Our target is a putative transcriptional regulator from Thermaerobacter.

Target sequence: MPELFGSEFRLDPTRPIYLQIIERFQEAVARGVLQPGDQIPAQRELAQRIGVNPNTVQRAYREMEVMGLVETARGTGTFITLDAGRVRALREDLARQAVAEFVRRLQDLGFTRDEIARRVAAALGTPIPGGGDLERGSHPGDPDNSFHAGSPGSGSHVGPARGSQAASPGSGSPVENQQGGTPS

Starting binder: DPMTPDELERRAFRLFIEFMAEVREAQRRAGSRAEARRAVEELLDEFLAKLRALIQEYRRENA

Predicted starting complex, target first:
């Protein structure tokens, strides 16, 4: 826990501080540094440690509870939810958002959608464009974002998939944000 | 002790999040769009090389 808010943690005063606190905890959960059932610091302790108003930390903790990321046990403390499936779903949502940001930032710099997809496919060792026999036909070409989305274009997490598993249907694109739990 | 799919997923996600942090920092520090693009292209190539190596390790262990 100390390493989450250690000496390299810096607050950006131009953005709401409570959101930066939430993002740090979300990243820790997604990276597996915080696991289901882990206790996070008491609000007052964290506020002193990072030098912010206790009300700001209180707001961040309340919002994480609303998100279902943490649960408060009265008189005991605040804990990462015990529901491992919910933690995995939150990781998938964060990955999906990170993939959308990745595509957007690279396109702003002049990378084309086809160039991004081609580079990722080459790294994964996957040849191909839509030639797979494993189409199944059950989804209209978005299975890579609906069950494990979080990759730029097909996979659910990183890269378009788990590599050589099911064939990517070739939708390869950033996913729509309306799948599962995407606020905008 | 072959790498599990869950472990592959976790390692790949960590590489990606670290890469994204580097991209954001490179764009913040760049003095022009062309400078940012060059920095990001280099970061992307490095990230993809690490990802390929990770996937090759997984495939070798589970072949």
């Amino acid at each position: 826990m100390p390493e989450l808010f250690g000496s390299e943690f810096r607050l950006d005063p131009t953005r709401p501080i409570y959101l930066q606190i939430i993002e740090r905890f979300q990243e820790a959960v997604a990276r597996g540094v915080l696991q289901p059932g882990d206790q996070i610091p008491a609000q007052r302790e964290l506020a002193q440690r990072i030098g912010v108003n206790p009300n700001t930390v209180q707001r961040a903790y309340r919002e994480m509870e609303v998100m279902g990321l943490v649960e408060t046990a009265r008189g005991t403390g605040t804990f990462i939810t015990l529901d491992a499936g919910r933690v995995r779903a939150l990781r998938e949502d964060l990955a999906r958002q990170a993939v959308a940001e990745f595509v957007r930032r690279l396109q702003d710099l002049g990378f084309t959608r086809d160039e991004i997809a081609r580079r990722v496919a080459a790294a994964l060792g996957t040849p191909i464009p839509g030639g797979g026999d494993l189409e199944r036909g059950s989804h209209p070409g978005d299975p890579d974002n609906s069950f494990h989305a979080g990759s730029p274009g097909s996979g659910s997490h990183v890269g378009p998939a788990r590599g050589s598993q099911a064939a990517s249907p070739g939708s390869g694109s950033p996913v729509e944000n309306q799948q599962g739990g995407t606020p905008s | 002790d072959p790498m599990t799919p869950d472990e592959l997923e976790r390692r790949a996600f960590r590489l990606f999040i670290e890469f994204m942090a580097e991209v954001r920092e490179a764009q913040r520090r760049a003095g022009s769009r062309a400078e940012a693009r060059r920095a990001v292209e280099e970061l992307l190539d490095e990230f993809l090389a690490k990802l390929r190596a990770l996937i090759q390790e997984y495939r070798r262990e589970n072949a």

Every structure and binding effect here is computed rather than measured.

## Round 1: L8F

We begin on the binder's first helix, where L8 has no steady target contact. The binder bearing L8F is predicted to stick about as well as the parent sequence, our best design so far. The pose shifts, but the larger ring finds no lasting partner either. We keep the parent.

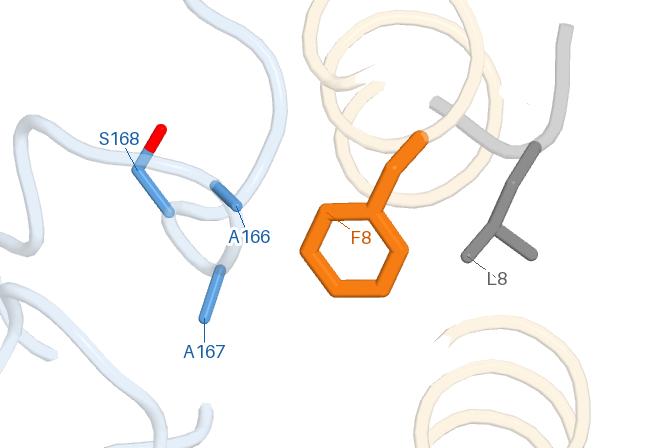
L8F near target A166, A167 and S168, with the old side chain gray, the new one orange and target residues blue. Each close-up shows one of several predicted models, with close polar atoms joined by dashes; the description keeps to bonds found in a majority of the models.

## Round 2: A12G+R24F

Also on the first helix, A12 has no steady contact, while R24 forms a salt bridge with target E101 and rests against R105. Modeled binding places A12G+R24F below the parent sequence, so we discard it. Phenylalanine still meets R105 but cannot pair with E101. That loss may matter, though glycine could also loosen the helix.

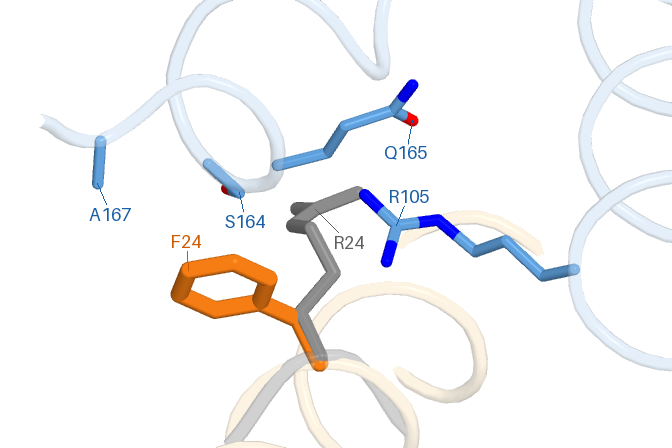
R24F near target R105, with the old binder overlaid on the new pose.

## Round 3: P5R+F13L+R14S

Binder P5 and R14 lack steady partners, and F13 lies against target A30 and A95. When we model P5R+F13L+R14S, the complex is stabilized, and this becomes the parent sequence. In a shifted pose, L13 meets target A30 and L94, S14 hydrogen-bonds to R31, and R5 stays free. Smaller side chains may let the helix settle against R31, but we can't credit any single change.

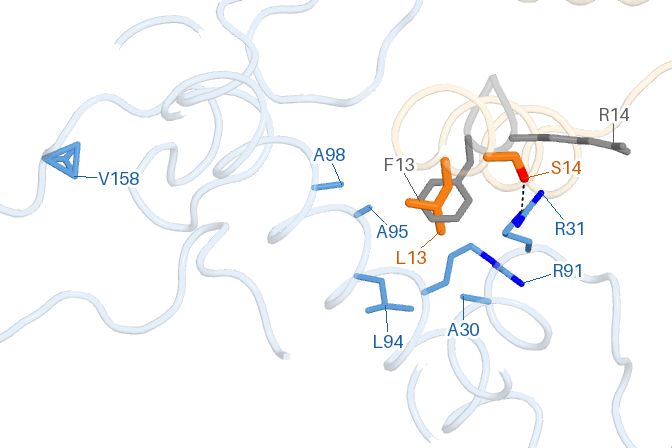
F13L and R14S near target A30, R31, L94 and A95.

## Round 4: R10Y+L13E

Let's talk about R10Y+L13E. Binder R10 leans on target R31 and R91, close to R91's like charge, and L13 touches A30 and L94. This pair is predicted to hurt binding badly, and we drop it. No reliable pose emerges, so we have no contacts to read. Charge in a nonpolar patch is a plausible culprit, as is the bulky tyrosine.

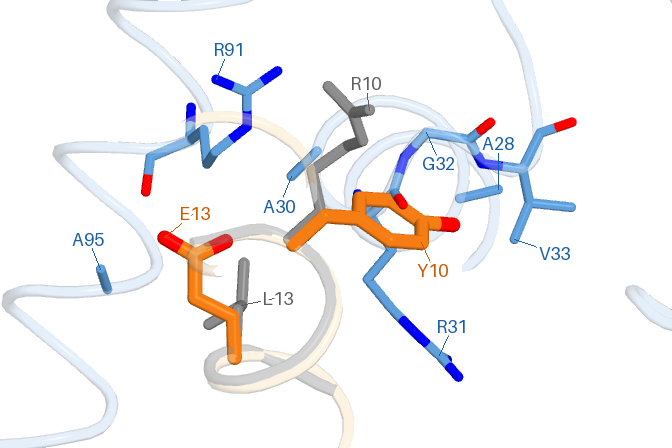
R10Y and L13E near target A30, R31, R91 and A95, overlaid on the parent's pose.

## Round 5: R59I

Near the end of the binder's second helix, R59 just grazes target L124 and T126. R59I versus the parent sequence in predicted binding: roughly a tie. Isoleucine makes no steady contact, and there was apparently little to lose. The parent stays.

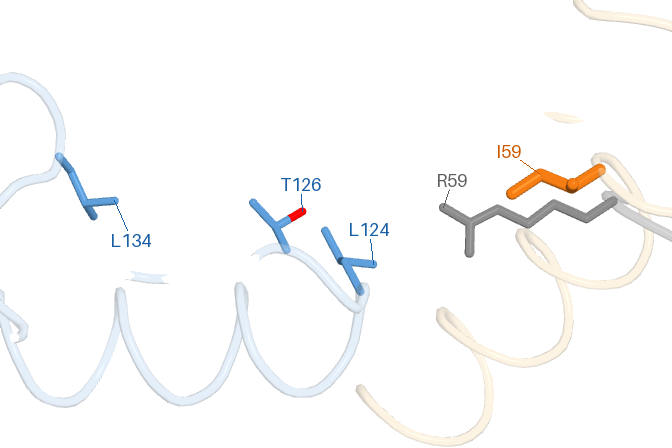
R59I near target L124 and T126.

## Round 6: E41P

Binder E41, in the second helix, touches target F111 and pairs with R119, although it sits near the negative E115. We expect E41P to leave the binder holding on less tightly, so we set it aside. Proline keeps the F111 contact but loses the salt bridge. It also lacks the backbone hydrogen a helix relies on, so both charge and shape may suffer.

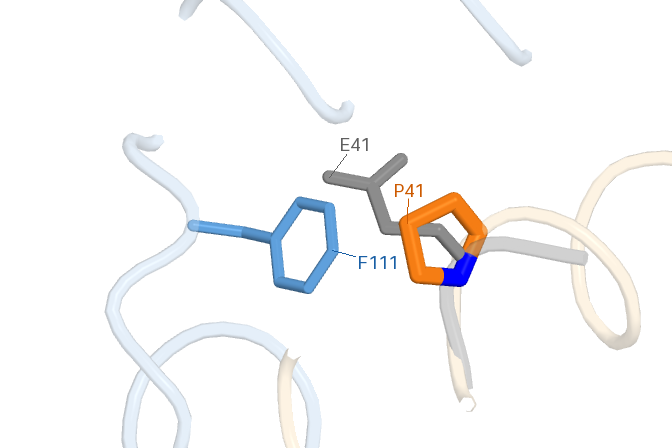
E41P near target F111, with the old binder overlaid on the new pose.

## Round 7: F16L

Back on the first helix, F16 sits against target V99 and F102. The binder bearing F16L is predicted to stick better than the parent sequence, and replaces it. Leucine keeps those partners and adds A98, suggesting that a smaller hydrophobic group fits this patch more snugly. Elsewhere, binder R5 gains a salt bridge with target D133, and binder Q27 a hydrogen bond to target R105.

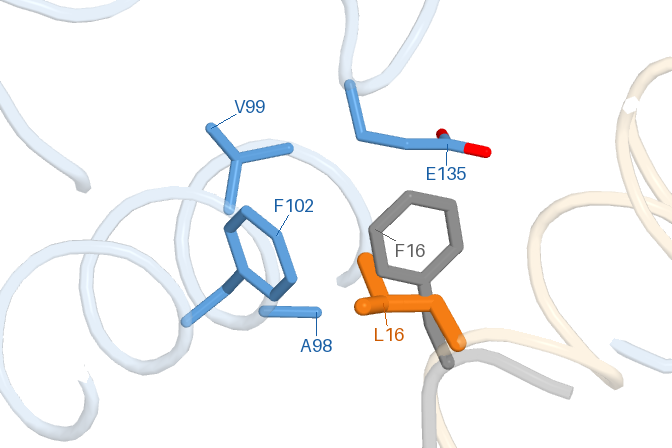
F16L beside target A98, V99 and F102.

## Round 8: M20Y+E41D+Y58F

Binder M20 lies across target E101, F102 and R105, E41 pairs with R119, and Y58 touches I128. Modeled binding puts M20Y+E41D+Y58F far below the parent sequence, which we keep. D41 preserves the bridge, but Y20 retains only E101 and F58 has no steady partner. Binder R24 also loses its bridge to target E101. Tyrosine may crowd this region, though the changes aren't separated.

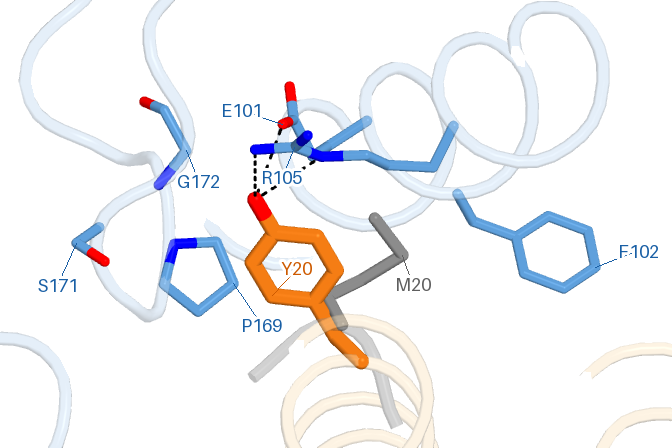
M20Y near target E101, F102 and R105.

## Round 9: R10F+L48Q+Y58F

Binder R10 touches target R31 and R91, L48 nestles against R119, V120 and A123, and Y58 meets I128. When we model R10F+L48Q+Y58F, the complex is destabilized, so the parent stands. F10 keeps the same neighbors, while F58 again lets go. Q48 hydrogen-bonds to target R119 but loses V120, perhaps a poor trade for nonpolar packing. Any of these could contribute.

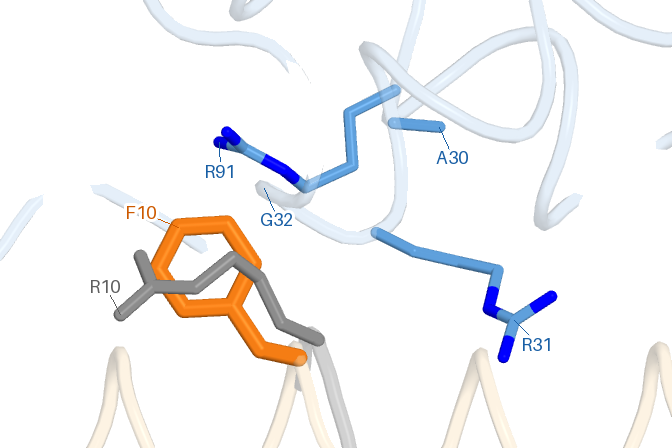
R10F near target A30, R31, G32 and R91.

## Round 10: R10F

Now let's talk about R10F alone, replacing the arginine beside target R31 and R91. It is predicted to hurt binding, and we leave it behind. The ring removes a like-charge pairing and adds contact with target G32, yet salt bridges vanish elsewhere, including binder R24's with target E101. A rigid, bulky group here may disturb how the helix sits.

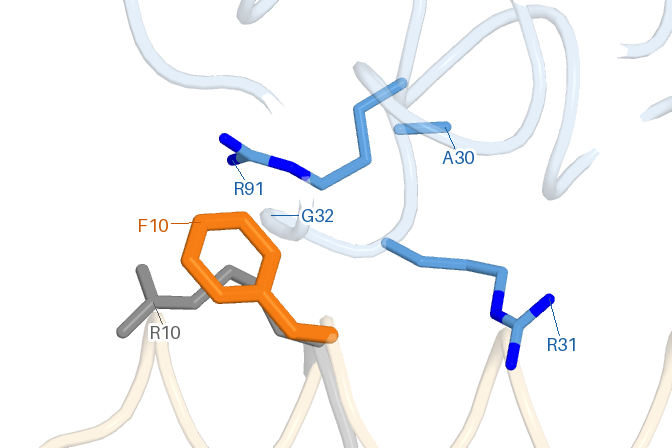
R10F on its own, near target R31, G32 and R91.

## Round 11: I17M

Binder I17 rests against target E27 and R31. I17M versus the parent sequence in computed binding: about even, so nothing is carried forward. Methionine touches the same residues, and either side chain seems able to cover their hydrocarbon portions. The bridges from binder R5 and D6 to target D133 and R88 disappear at little apparent cost.

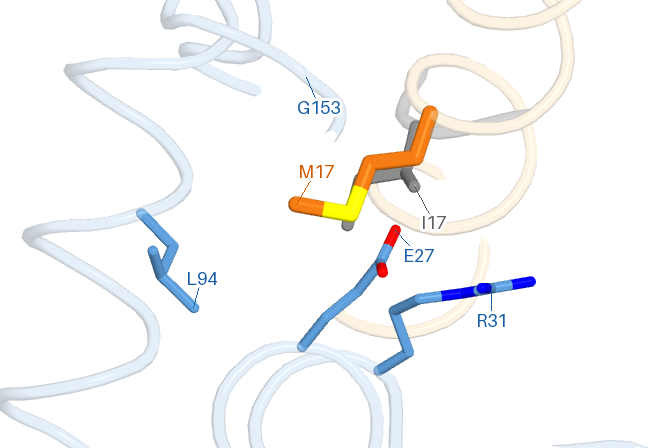
I17M beside target E27 and R31.

## Round 12: K50E

On the binder's second helix, K50 has no steady partner. We expect K50E to leave the binder holding on about as tightly, and we stay with the parent. The pose moves, but glutamate doesn't engage the target either, which probably explains why reversing the charge matters so little.

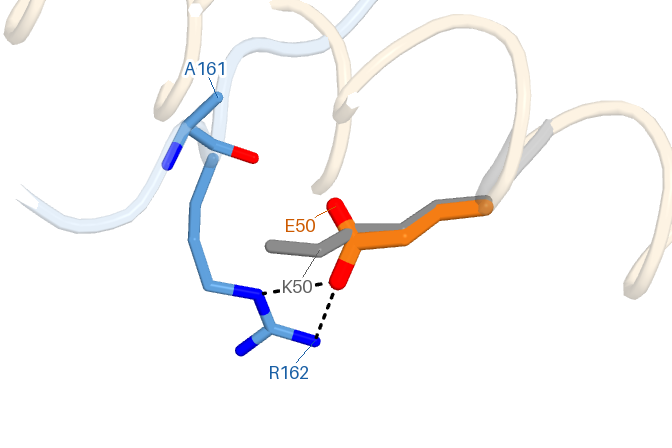
K50E near target A161 and R162, with the old binder overlaid on the new pose.

## Round 13: R10A+M20N

Binder R10 still lies against target R31 and R91, and M20 against E101, F102 and R105. The binder bearing R10A+M20N is predicted to stick better than the parent sequence and takes its place. A10 keeps the R31 contact and removes the likely repulsion with R91 without adding bulk. N20 still touches target E101 and F102 and hydrogen-bonds to the backbone of A98. Nearby, binder F19 and V23 gain target L106 and R105, respectively. Smaller residues may allow a closer fit, but neither change is tested alone.

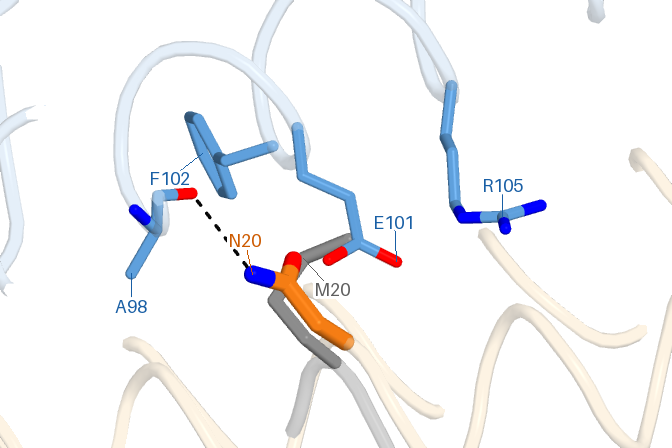
M20N beside target A98, E101, F102 and R105.

## Round 14: S14I+R37A

Binder S14 hydrogen-bonds to target R31. R37, on the second helix, bonds to the backbone of target L109 and G110, lies against L109 and F111, and pairs with E115. Modeled binding places S14I+R37A below the parent sequence, and we reject it. I14 touches R31 without the hydrogen bond, A37 hardly reaches the target, and binder E18 loses its bridge to target R31. Losing polar anchors on either helix could explain the drop.

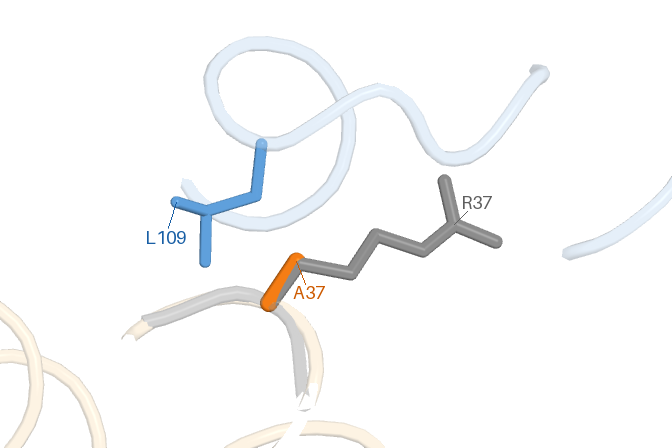
R37A near target L109, with the old binder overlaid on the new pose.

## Round 15: L51M

Binder L51 leans on target L124. When we model L51M, the complex is essentially unaffected, so leucine stays. Methionine keeps that contact, suggesting that either hydrophobic side chain serves here.

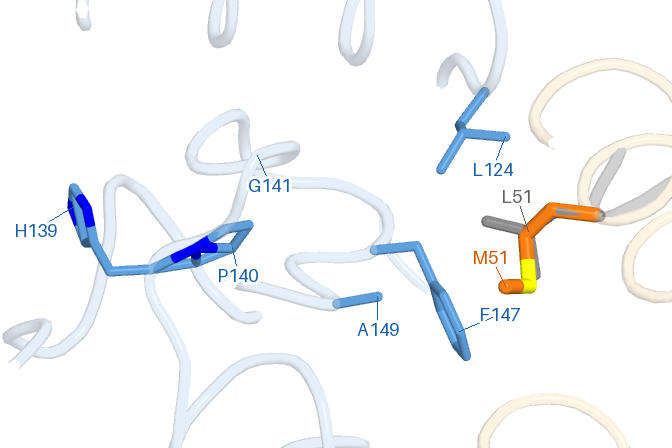
L51M beside target L124.

## Round 16: R59E

Let's talk about R59E. In the current parent, binder R59 hydrogen-bonds to target T126 and the backbone of P127. The change makes little predicted difference to binding, and we don't adopt it. The pose shifts and glutamate makes no steady contact, so those bonds at the edge seem to contribute little.

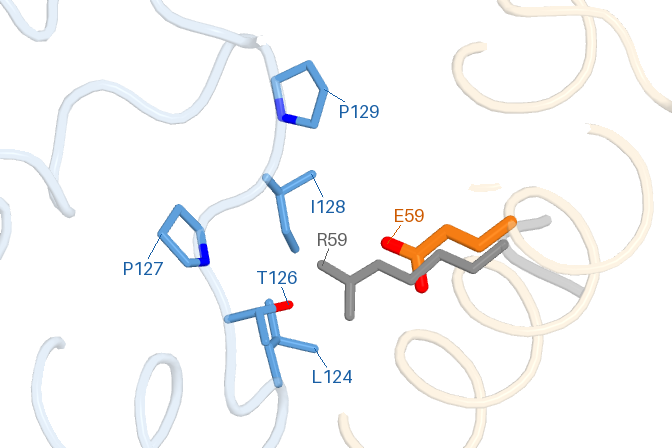
R59E near target T126, P127 and I128.

## What this target wants

The best design comes from round 13. It carries P5R+R10A+F13L+R14S+F16L+M20N and is predicted to bind far better than the start, with a confidently modeled interface.

Final binder: DPMTRDELEARALSLLIEFNAEVREAQRRAGSRAEARRAVEELLDEFLAKLRALIQEYRRENA

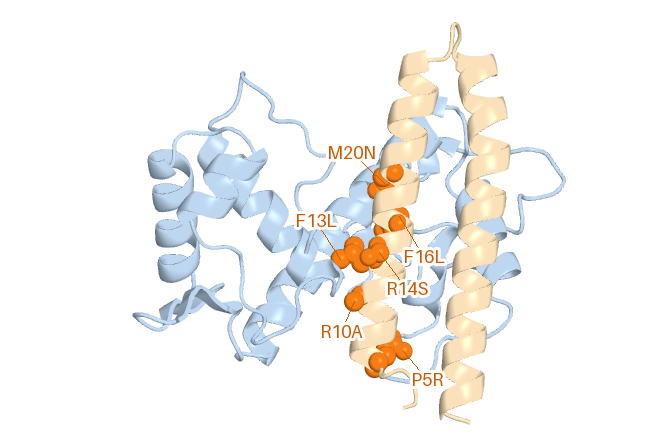
The final complex, with the target pale blue, the binder pale orange and side chains that differ from the start as orange spheres.

The predictions favor a hydrophobic center with modestly sized side chains. Binder L13 meets target A30, L94 and A95, and L16 meets A98, V99 and F102. Binder F19, V40, L44, F47 and L48 extend that surface over target F102, L106, F111 and V120. Leucine over phenylalanine at 16 is the clearest single gain, while small residues at 10, 14 and 20 are favored as parts of combinations.

Around that center, the models favor polar partners: binder S14 with target R31, N20 with the A98 backbone, R24 with E101, R37 with E115 and the L109–G110 backbone, and E41 with R119.

They disfavor phenylalanine at binder position 10 and proline at 41. With less certainty, since the changes came in groups, avoid charge at 13, tyrosine at 10 or 20, glutamine at 48, and removing R24 or R37. Positions 8, 50 and 59 tolerate the changes tried, and 17 and 51 accept methionine, with no predicted gain.